The site on this DUF3426 domain-containing protein from Meiothermus poses a mixed chemical problem. Valines, a proline and a tryptophan offer nonpolar surface, but they lie among arginines and amide side chains, which are costly to bury without polar partners.

Target sequence: MRLGALILGIFFWLGLGQAQGVVYKLRVTEWSCTPSAGVMIARGTVVNQSGQTLHNVRVNLRVVDKVVTTVNGVPNRRVYGTNSAPIAERSLANGASSRFEVRVRPAQLQGTQCQLWFRSPDIVQIPTRVPGQ

Starting nanobody: QVQLVESGGGLVQAGGSLRLSCAASGFTSDIGFVAWFRRAPGKEREFVAAIDVIDGSTFYTDSVKGRFTISRDHAKNTVSLQMNSLRPEDTAVYYCATLRDGSVTFYWGQGTRVTVSA

In silico complex, binder last:
Amino acid sequence: MRLGALILGIFFWLGLGQAQGVVYKLRVTEWSCTPSAGVMIARGTVVNQSGQTLHNVRVNLRVVDKVVTTVNGVPNRRVYGTNSAPIAERSLANGASSRFEVRVRPAQLQGTQCQLWFRSPDIVQIPTRVPGQ
Amino acid sequence: QVQLVESGGGLVQAGGSLRLSCAASGFTSDIGFVAWFRRAPGKEREFVAAIDVIDGSTFYTDSVKGRFTISRDHAKNTVSLQMNSLRPEDTAVYYCATLRDGSVTFYWGQGTRVTVSA
């Protein structure tokens, strides 16, 4: 197809991003989770798009099986470690970003992946877009 | 600690659809999966579908693939099972269940009855 059709498709796709059906209050713009001396270190940047100032937000990390296993015919995803930490900004204004870092020493590194979620005192899991999740 | 409440069961004709919902409190770091199981009369409880509440990964038993869709609603903190193209053999009591992190112990809901008439 001609290049012009590709450009038009890109604009249309960007417009459809609004209609994906999930309203995320937070968005992680970039993050990594890397081992160092037996410790998994998750760090990145989160943006508040909730329309309100959010207070006392915490990032949670858990290290889990990458591949789901079955126990007696039931899917299971084993947890090898979990931890939480406050994000860098105690009060995060709408549209503002904050750094975060959280570490866990998991019982196992091989065959695992990191999972992130965010909470506040009032919301146990804030709707958050996390790349790769 | 974790409480699960199912809803959305009922009577439907074959080929029809139903949407089950599972409302839970305490869905956070202590929960790895939210799953649906079913028990037909005279049979053992069987796995139907599961979702990882953190990353949204989904898993299905073969007999429901392409017909059932498990999903989570971030805003309502619920898990749903959309059941399409229902068959009489889908008749069962459907249970929402979860495993605690690192546990083989299930927390179970009360169940919701689904009846699919020919």

All structures and outcomes here come from computation, and no affinity has been measured. Numbering runs sequentially along each chain and follows no antibody scheme, and residues belong to the nanobody unless assigned to the target. Each mutant is built from, and compared with, the best design so far, called the incumbent.

## Mutant 1: Val53→Trp

In CDR2, Val53 hydrogen-bonds through its backbone to target Gln125. Tryptophan here is predicted to be neutral, so the starting design remains the incumbent. Trp53 also bonds to that glutamine, suggesting that its extra bulk adds little.

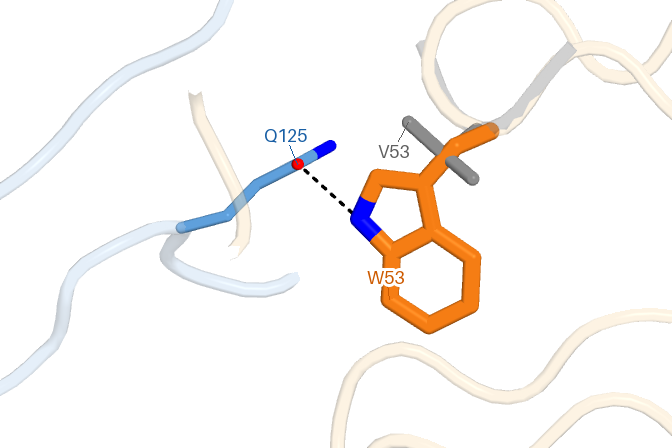
Val53→Trp is shown with the old side chain in gray, the new one in orange and target Gln125 in blue. Each close-up shows one of several predicted models, with close polar atoms joined by dashes; some don't hold up in repeat predictions, and the text doesn't count them.

## Mutant 2: Leu99→Phe + Asp101→Ala

Both positions lie in CDR3, where Leu99 rests against target Asn76, and Asp101 forms a salt bridge with target Arg62 and touches target Val79. The pair is predicted to be beneficial and is carried forward. Phe99 reaches target Val74 as well as Asn76, while Ala101 makes only glancing contacts. Added nonpolar packing may outweigh the lost salt bridge, though neither mutation is tested alone.

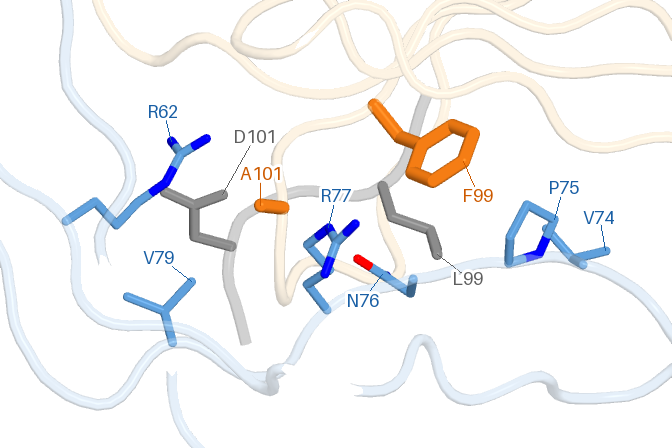
Leu99→Phe + Asp101→Ala appears with target Arg62, Val74, Asn76 and Val79.

## Mutant 3: Gly102→Gln

The backbone of Gly102, in CDR3, hydrogen-bonds to target Asn76 and Arg77. The predicted effect is neutral, and glycine stays. Gln102 lies against target Val79 and bonds to its backbone, but several contacts with target Asn76 disappear, plausibly cancelling the gain.

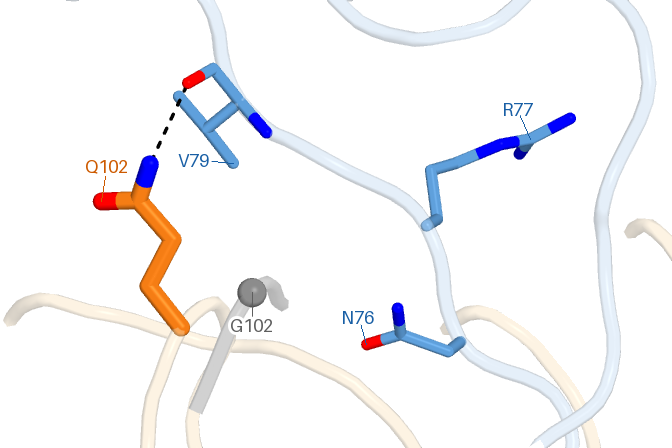
Gly102→Gln is drawn with target Asn76, Arg77 and Val79.

## Mutant 4: Phe106→Pro

Further along CDR3, Phe106 leans on target Val74. Proline is predicted to be beneficial and joins the incumbent. Pro106 has no stable target contact, so its effect is probably indirect, perhaps through loop shape: Phe33 regains target Val68 and Pro75, and Ala101 settles against target Arg62.

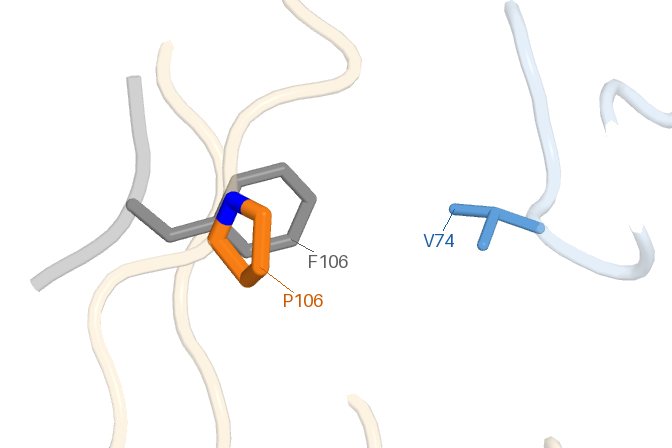
Phe106→Pro is shown with target Val74.

## Mutant 5: Asp55→Arg

Asp55 of CDR2 forms a salt bridge with target Arg77, hydrogen-bonds to target Gln113 and Gln115, and touches target Gln133. Reversing its charge is predicted to be deleterious, and the incumbent stands. Arg55 finds hydrogen bonds to the target backbone at Cys114 and Gly132, but repulsion from nearby target Arg77 likely costs more.

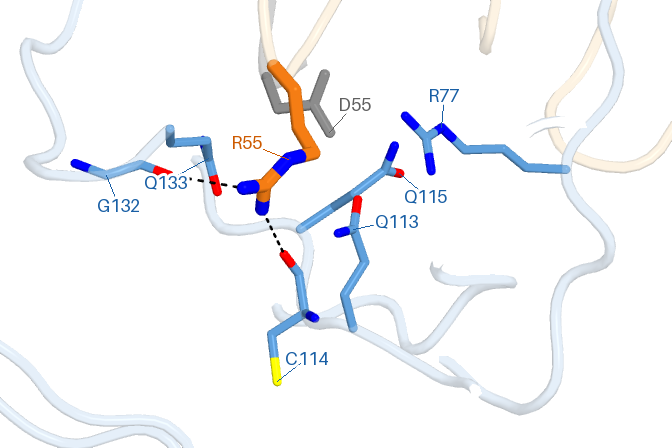
Asp55→Arg appears among target Arg77, Gln113, Cys114, Gln115 and Gly132.

## Mutant 6: Phe33→Trp + Asp52→Leu

Phe33 of CDR1 sits against target Val68, Pro75 and Arg77, while Asp52 of CDR2 pairs with that arginine's charge and hydrogen-bonds to target Gln115. The combination is predicted to be strongly deleterious and is discarded. The mutant cannot be placed reliably on the target, so its contacts are unknown. Crowding by the larger ring, loss of the salt bridge, or both could be responsible.

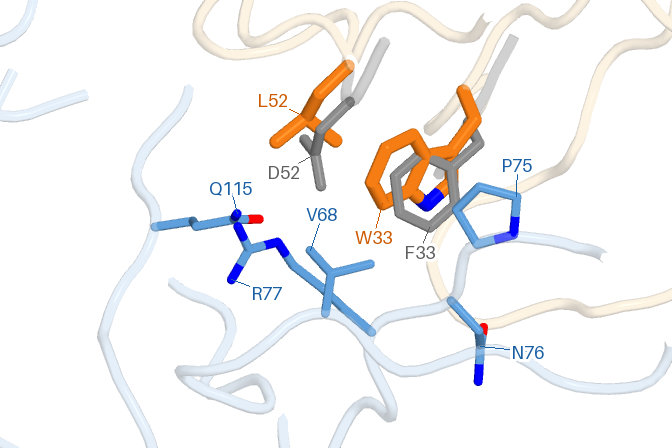
Phe33→Trp + Asp52→Leu is drawn with target Val68, Pro75, Arg77 and Gln115.

## Mutant 7: Ile31→Tyr + Asp55→Tyr

Ile31 in CDR1 only grazes target Arg62, whereas Asp55 engages target Arg77, Gln113, Gln115 and Gln133. Predicted to be strongly deleterious, the two tyrosines are dropped. Tyr31 finds no lasting partner, and Tyr55 trades polar bonds for packing. Asp52, Val53 and Ile54 also lose contacts, which suggests that CDR2 is displaced.

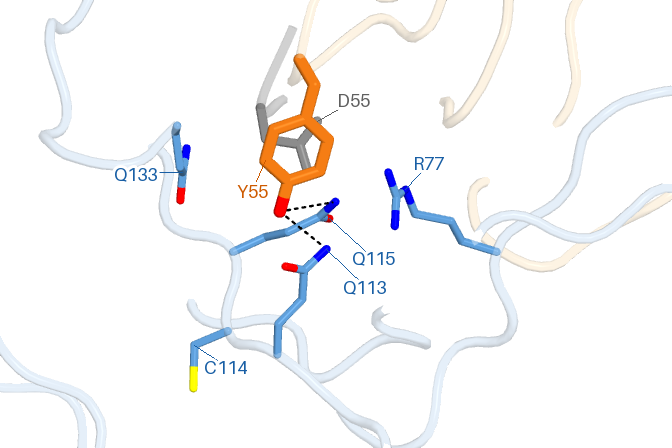
Asp55→Tyr is shown with target Arg77, Gln113, Gln115 and Gln133.

## Mutant 8: Gly102→Trp

In the present incumbent, Gly102 lightly brushes target Arg77 and Val79. The mutation is predicted to be deleterious and is not kept. Trp102 merely skims target Val79, and Val104 loses target Asn76, so the large ring may disturb the loop without packing in return.

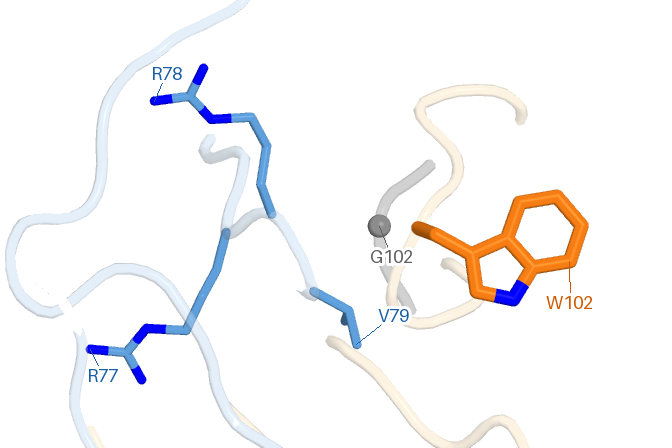
Gly102→Trp appears with target Arg77, Arg78 and Val79.

## Mutant 9: Val53→Trp + Asp55→Gly

Val53 holds its backbone bond to target Gln125, and Asp55 its polar bonds to target Arg77, Gln113 and Gln115. Together the mutations are predicted to be beneficial, giving a new incumbent. Trp53 bonds to target Gln125, Gly55 scarcely meets the target, and framework Arg72 and Asp73 gain target Gln133 and Val22, respectively. Since Trp53 alone is neutral in an earlier background, glycine may be letting the loop settle, although a joint effect remains possible.

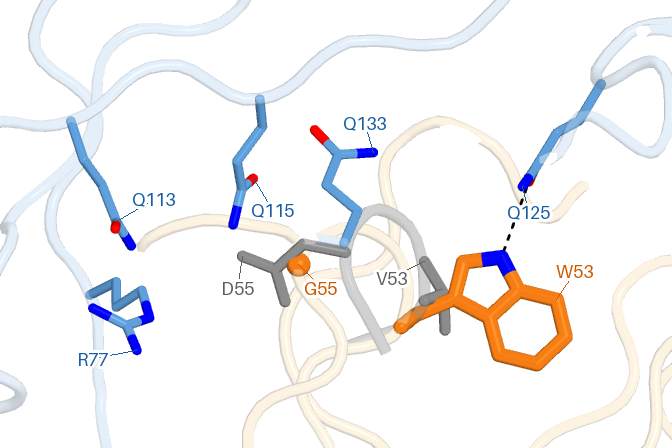
Val53→Trp + Asp55→Gly is drawn with target Arg77, Gln115, Gln125 and Gln133.

## Mutant 10: Ser29→Phe + Ala101→Pro

Ser29 of CDR1 touches target Trp117 and bonds through its backbone to target Arg62, which Ala101 also contacts. This mutant is predicted to be strongly deleterious and is set aside. Phe29 holds no steady contact, while Pro101 meets target Arg62 and Val79. The lost CDR1 contacts may be the cause, but proline could also strain CDR3.

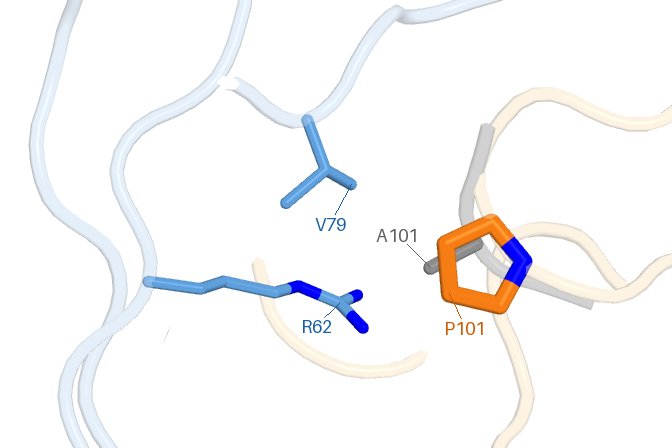
Ala101→Pro is shown with target Arg62 and Val79.

## Mutant 11: Phe99→Arg + Gly102→Asn

Phe99 rests on target Val74, and Gly102 shares a backbone-to-backbone hydrogen bond with target Arg77. The predicted effect is deleterious, leaving the incumbent in place. Arg99 contacts target Val71 and Val74, and Asn102 bonds instead to the backbone of target Val79. A charge among valines may be unfavorable, though its effect cannot be separated from the loss of glycine.

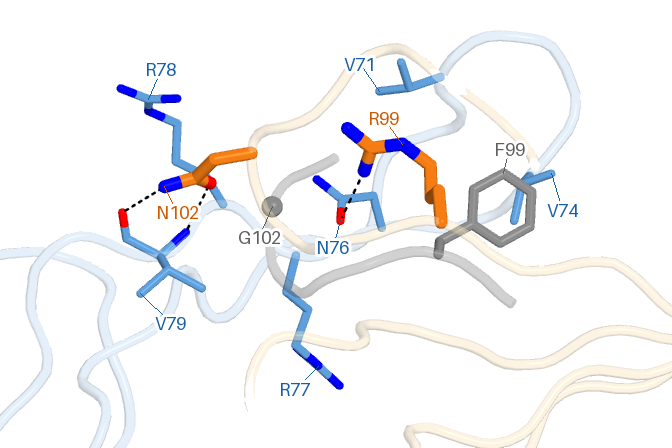
Phe99→Arg + Gly102→Asn appears with target Val71, Val74, Arg77 and Val79.

## Mutant 12: Ile54→Tyr + Gly55→Asp

In CDR2, Ile54 lies against target Gln115 and Trp117 and bonds through its backbone to target Gln133, while Gly55 makes only faint contact. The pair is predicted to be neutral and is not adopted. Tyr54 hydrogen-bonds to target Arg62 and Gln125, and Asp55 recovers its salt bridge with target Arg77. However, Asp52, Trp53 and Ser57 lose hydrogen bonds, so one polar network seems to replace another.

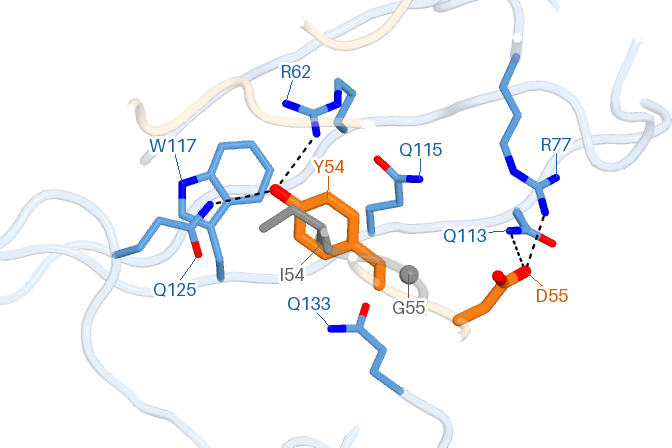
Ile54→Tyr + Gly55→Asp is drawn with target Arg62, Arg77, Gln115, Trp117 and Gln125.

## Mutant 13: Phe33→Val + Gly55→Thr

Phe33 now spans target Val68, Pro75, Asn76 and Arg77, and Gly55 grazes target Gln115, Gly132 and Gln133. These mutations are predicted to be strongly deleterious, and neither is retained. Val33 reaches only target Pro75, while Thr55 presses on target Gln115 and Gln133, and Ile54, Ser57 and Arg72 lose hydrogen bonds. Reduced packing and a crowded CDR2 may both contribute.

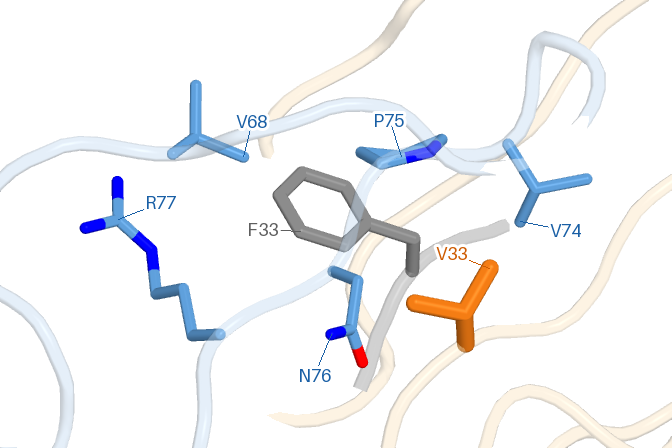
Phe33→Val is shown with target Val68, Pro75, Asn76 and Arg77.

## Mutant 14: Ser103→Tyr

Ser103 of CDR3 has marginal contact with target Asn76. Tyrosine is predicted to be neutral, so serine remains. The new ring's contact is just as slight, consistent with a position at the edge of the interface.

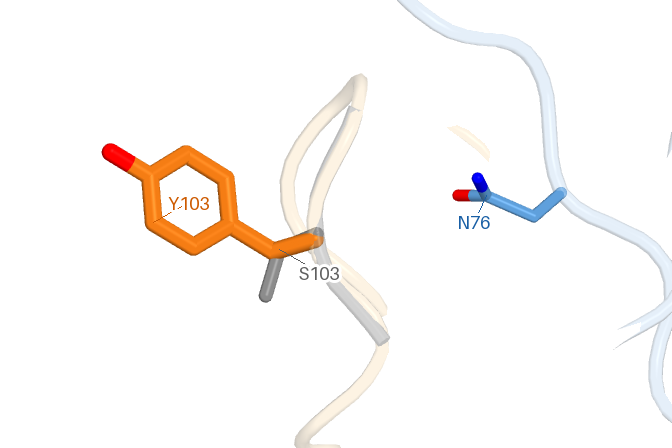
Ser103→Tyr appears with target Asn76.

## Mutant 15: Ser29→Ala + Gly55→Thr

Ser29 engages target Arg62 and Trp117, while Gly55 sits loosely by target Gln115. The prediction for this pair is deleterious, and the incumbent is unchanged. Ala29 preserves the serine's contacts and adds target Gln125, and Thr55 meets target Gln115. Ile54, Ser57 and Arg72 lose the same hydrogen bonds as in mutant 13, which points to the shared threonine without isolating it.

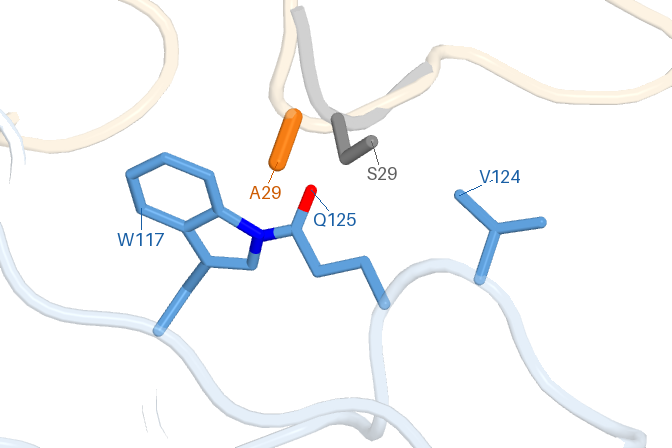
Ser29→Ala is drawn with target Trp117, Val124 and Gln125.

## Mutant 16: Ser29→Lys

Here Ser29, with its contacts to target Arg62 and Trp117, changes alone. Lysine is predicted to be neutral and is not carried forward. Lys29 gives up both contacts and only brushes target Val124. They therefore appear dispensable, and their loss alone is unlikely to explain mutant 10.

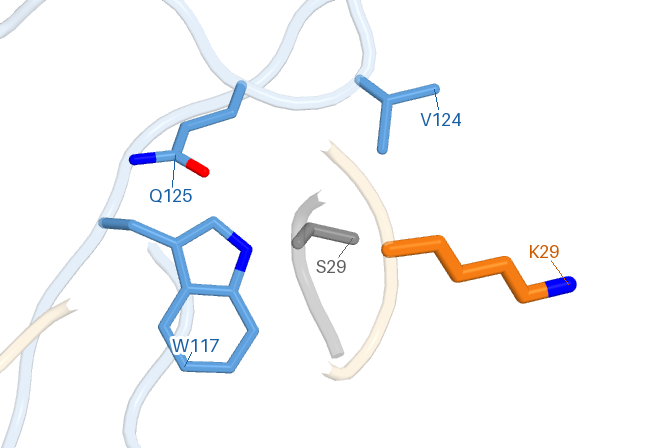
Ser29→Lys is shown with target Trp117, Val124 and Gln125.

## Mutant 17: Ile54→Phe + Gly102→Asn

Ile54 contacts target Gln115, Trp117 and Gln133, and Gly102 bonds to the backbone of target Arg77. The double mutation is predicted to be strongly deleterious and is rejected. Phe54 exchanges target Gln115 for Arg62 and Gln125, while Asn102 again bonds to target Val79. As in mutant 11, Ala101 and Val104 lose packing, hinting that asparagine shifts CDR3, although the phenylalanine may add to the penalty.

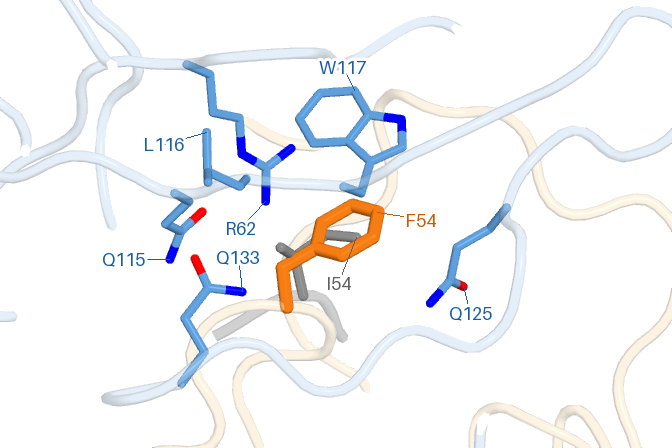
Ile54→Phe appears with target Arg62, Gln115, Trp117, Gln125 and Gln133.

## What the target asks of a binder

The best design overall is mutant 9, which carries Val53→Trp + Asp55→Gly + Leu99→Phe + Asp101→Ala + Phe106→Pro. It is predicted to be far better than the start, and its interface is modelled with confidence.

Final sequence: QVQLVESGGGLVQAGGSLRLSCAASGFTSDIGFVAWFRRAPGKEREFVAAIDWIGGSTFYTDSVKGRFTISRDHAKNTVSLQMNSLRPEDTAVYYCATFRAGSVTPYWGQGTRVTVSA

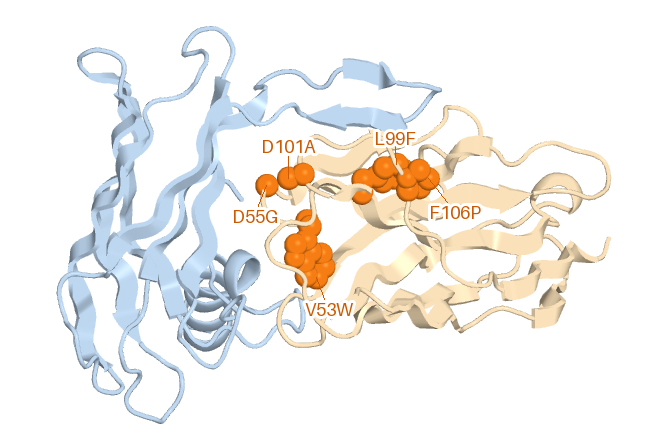
The final complex shows the target in pale blue and the nanobody in pale orange, with side chains that differ from the start as orange spheres.

The predictions favor nonpolar cover for target Val68, Val74 and Pro75, supplied by Phe33, Phe59, Phe99 and framework Phe37 and Phe47. Beside this patch, Asp52 and Ser57 give target Arg77 a countercharge and a hydrogen bond, while Ile54 covers target Gln115 and Trp117. These roles rest on modelled contacts and, where tested, on paired mutations.

In the loops, the favored residues are often compact: glycine at 55 and 102, alanine at 101 and proline at 106. There is some latitude, since Lys29, Tyr103, Tyr54 with Asp55 and, in an earlier background, Gln102 are tolerated. The predictions disfavor arginine at 55, beside target Arg77, and tryptophan at 102. On the weaker evidence of pairs, they also disfavor replacing Phe33 or Asp52, placing threonine or tyrosine at 55, and placing asparagine at 102.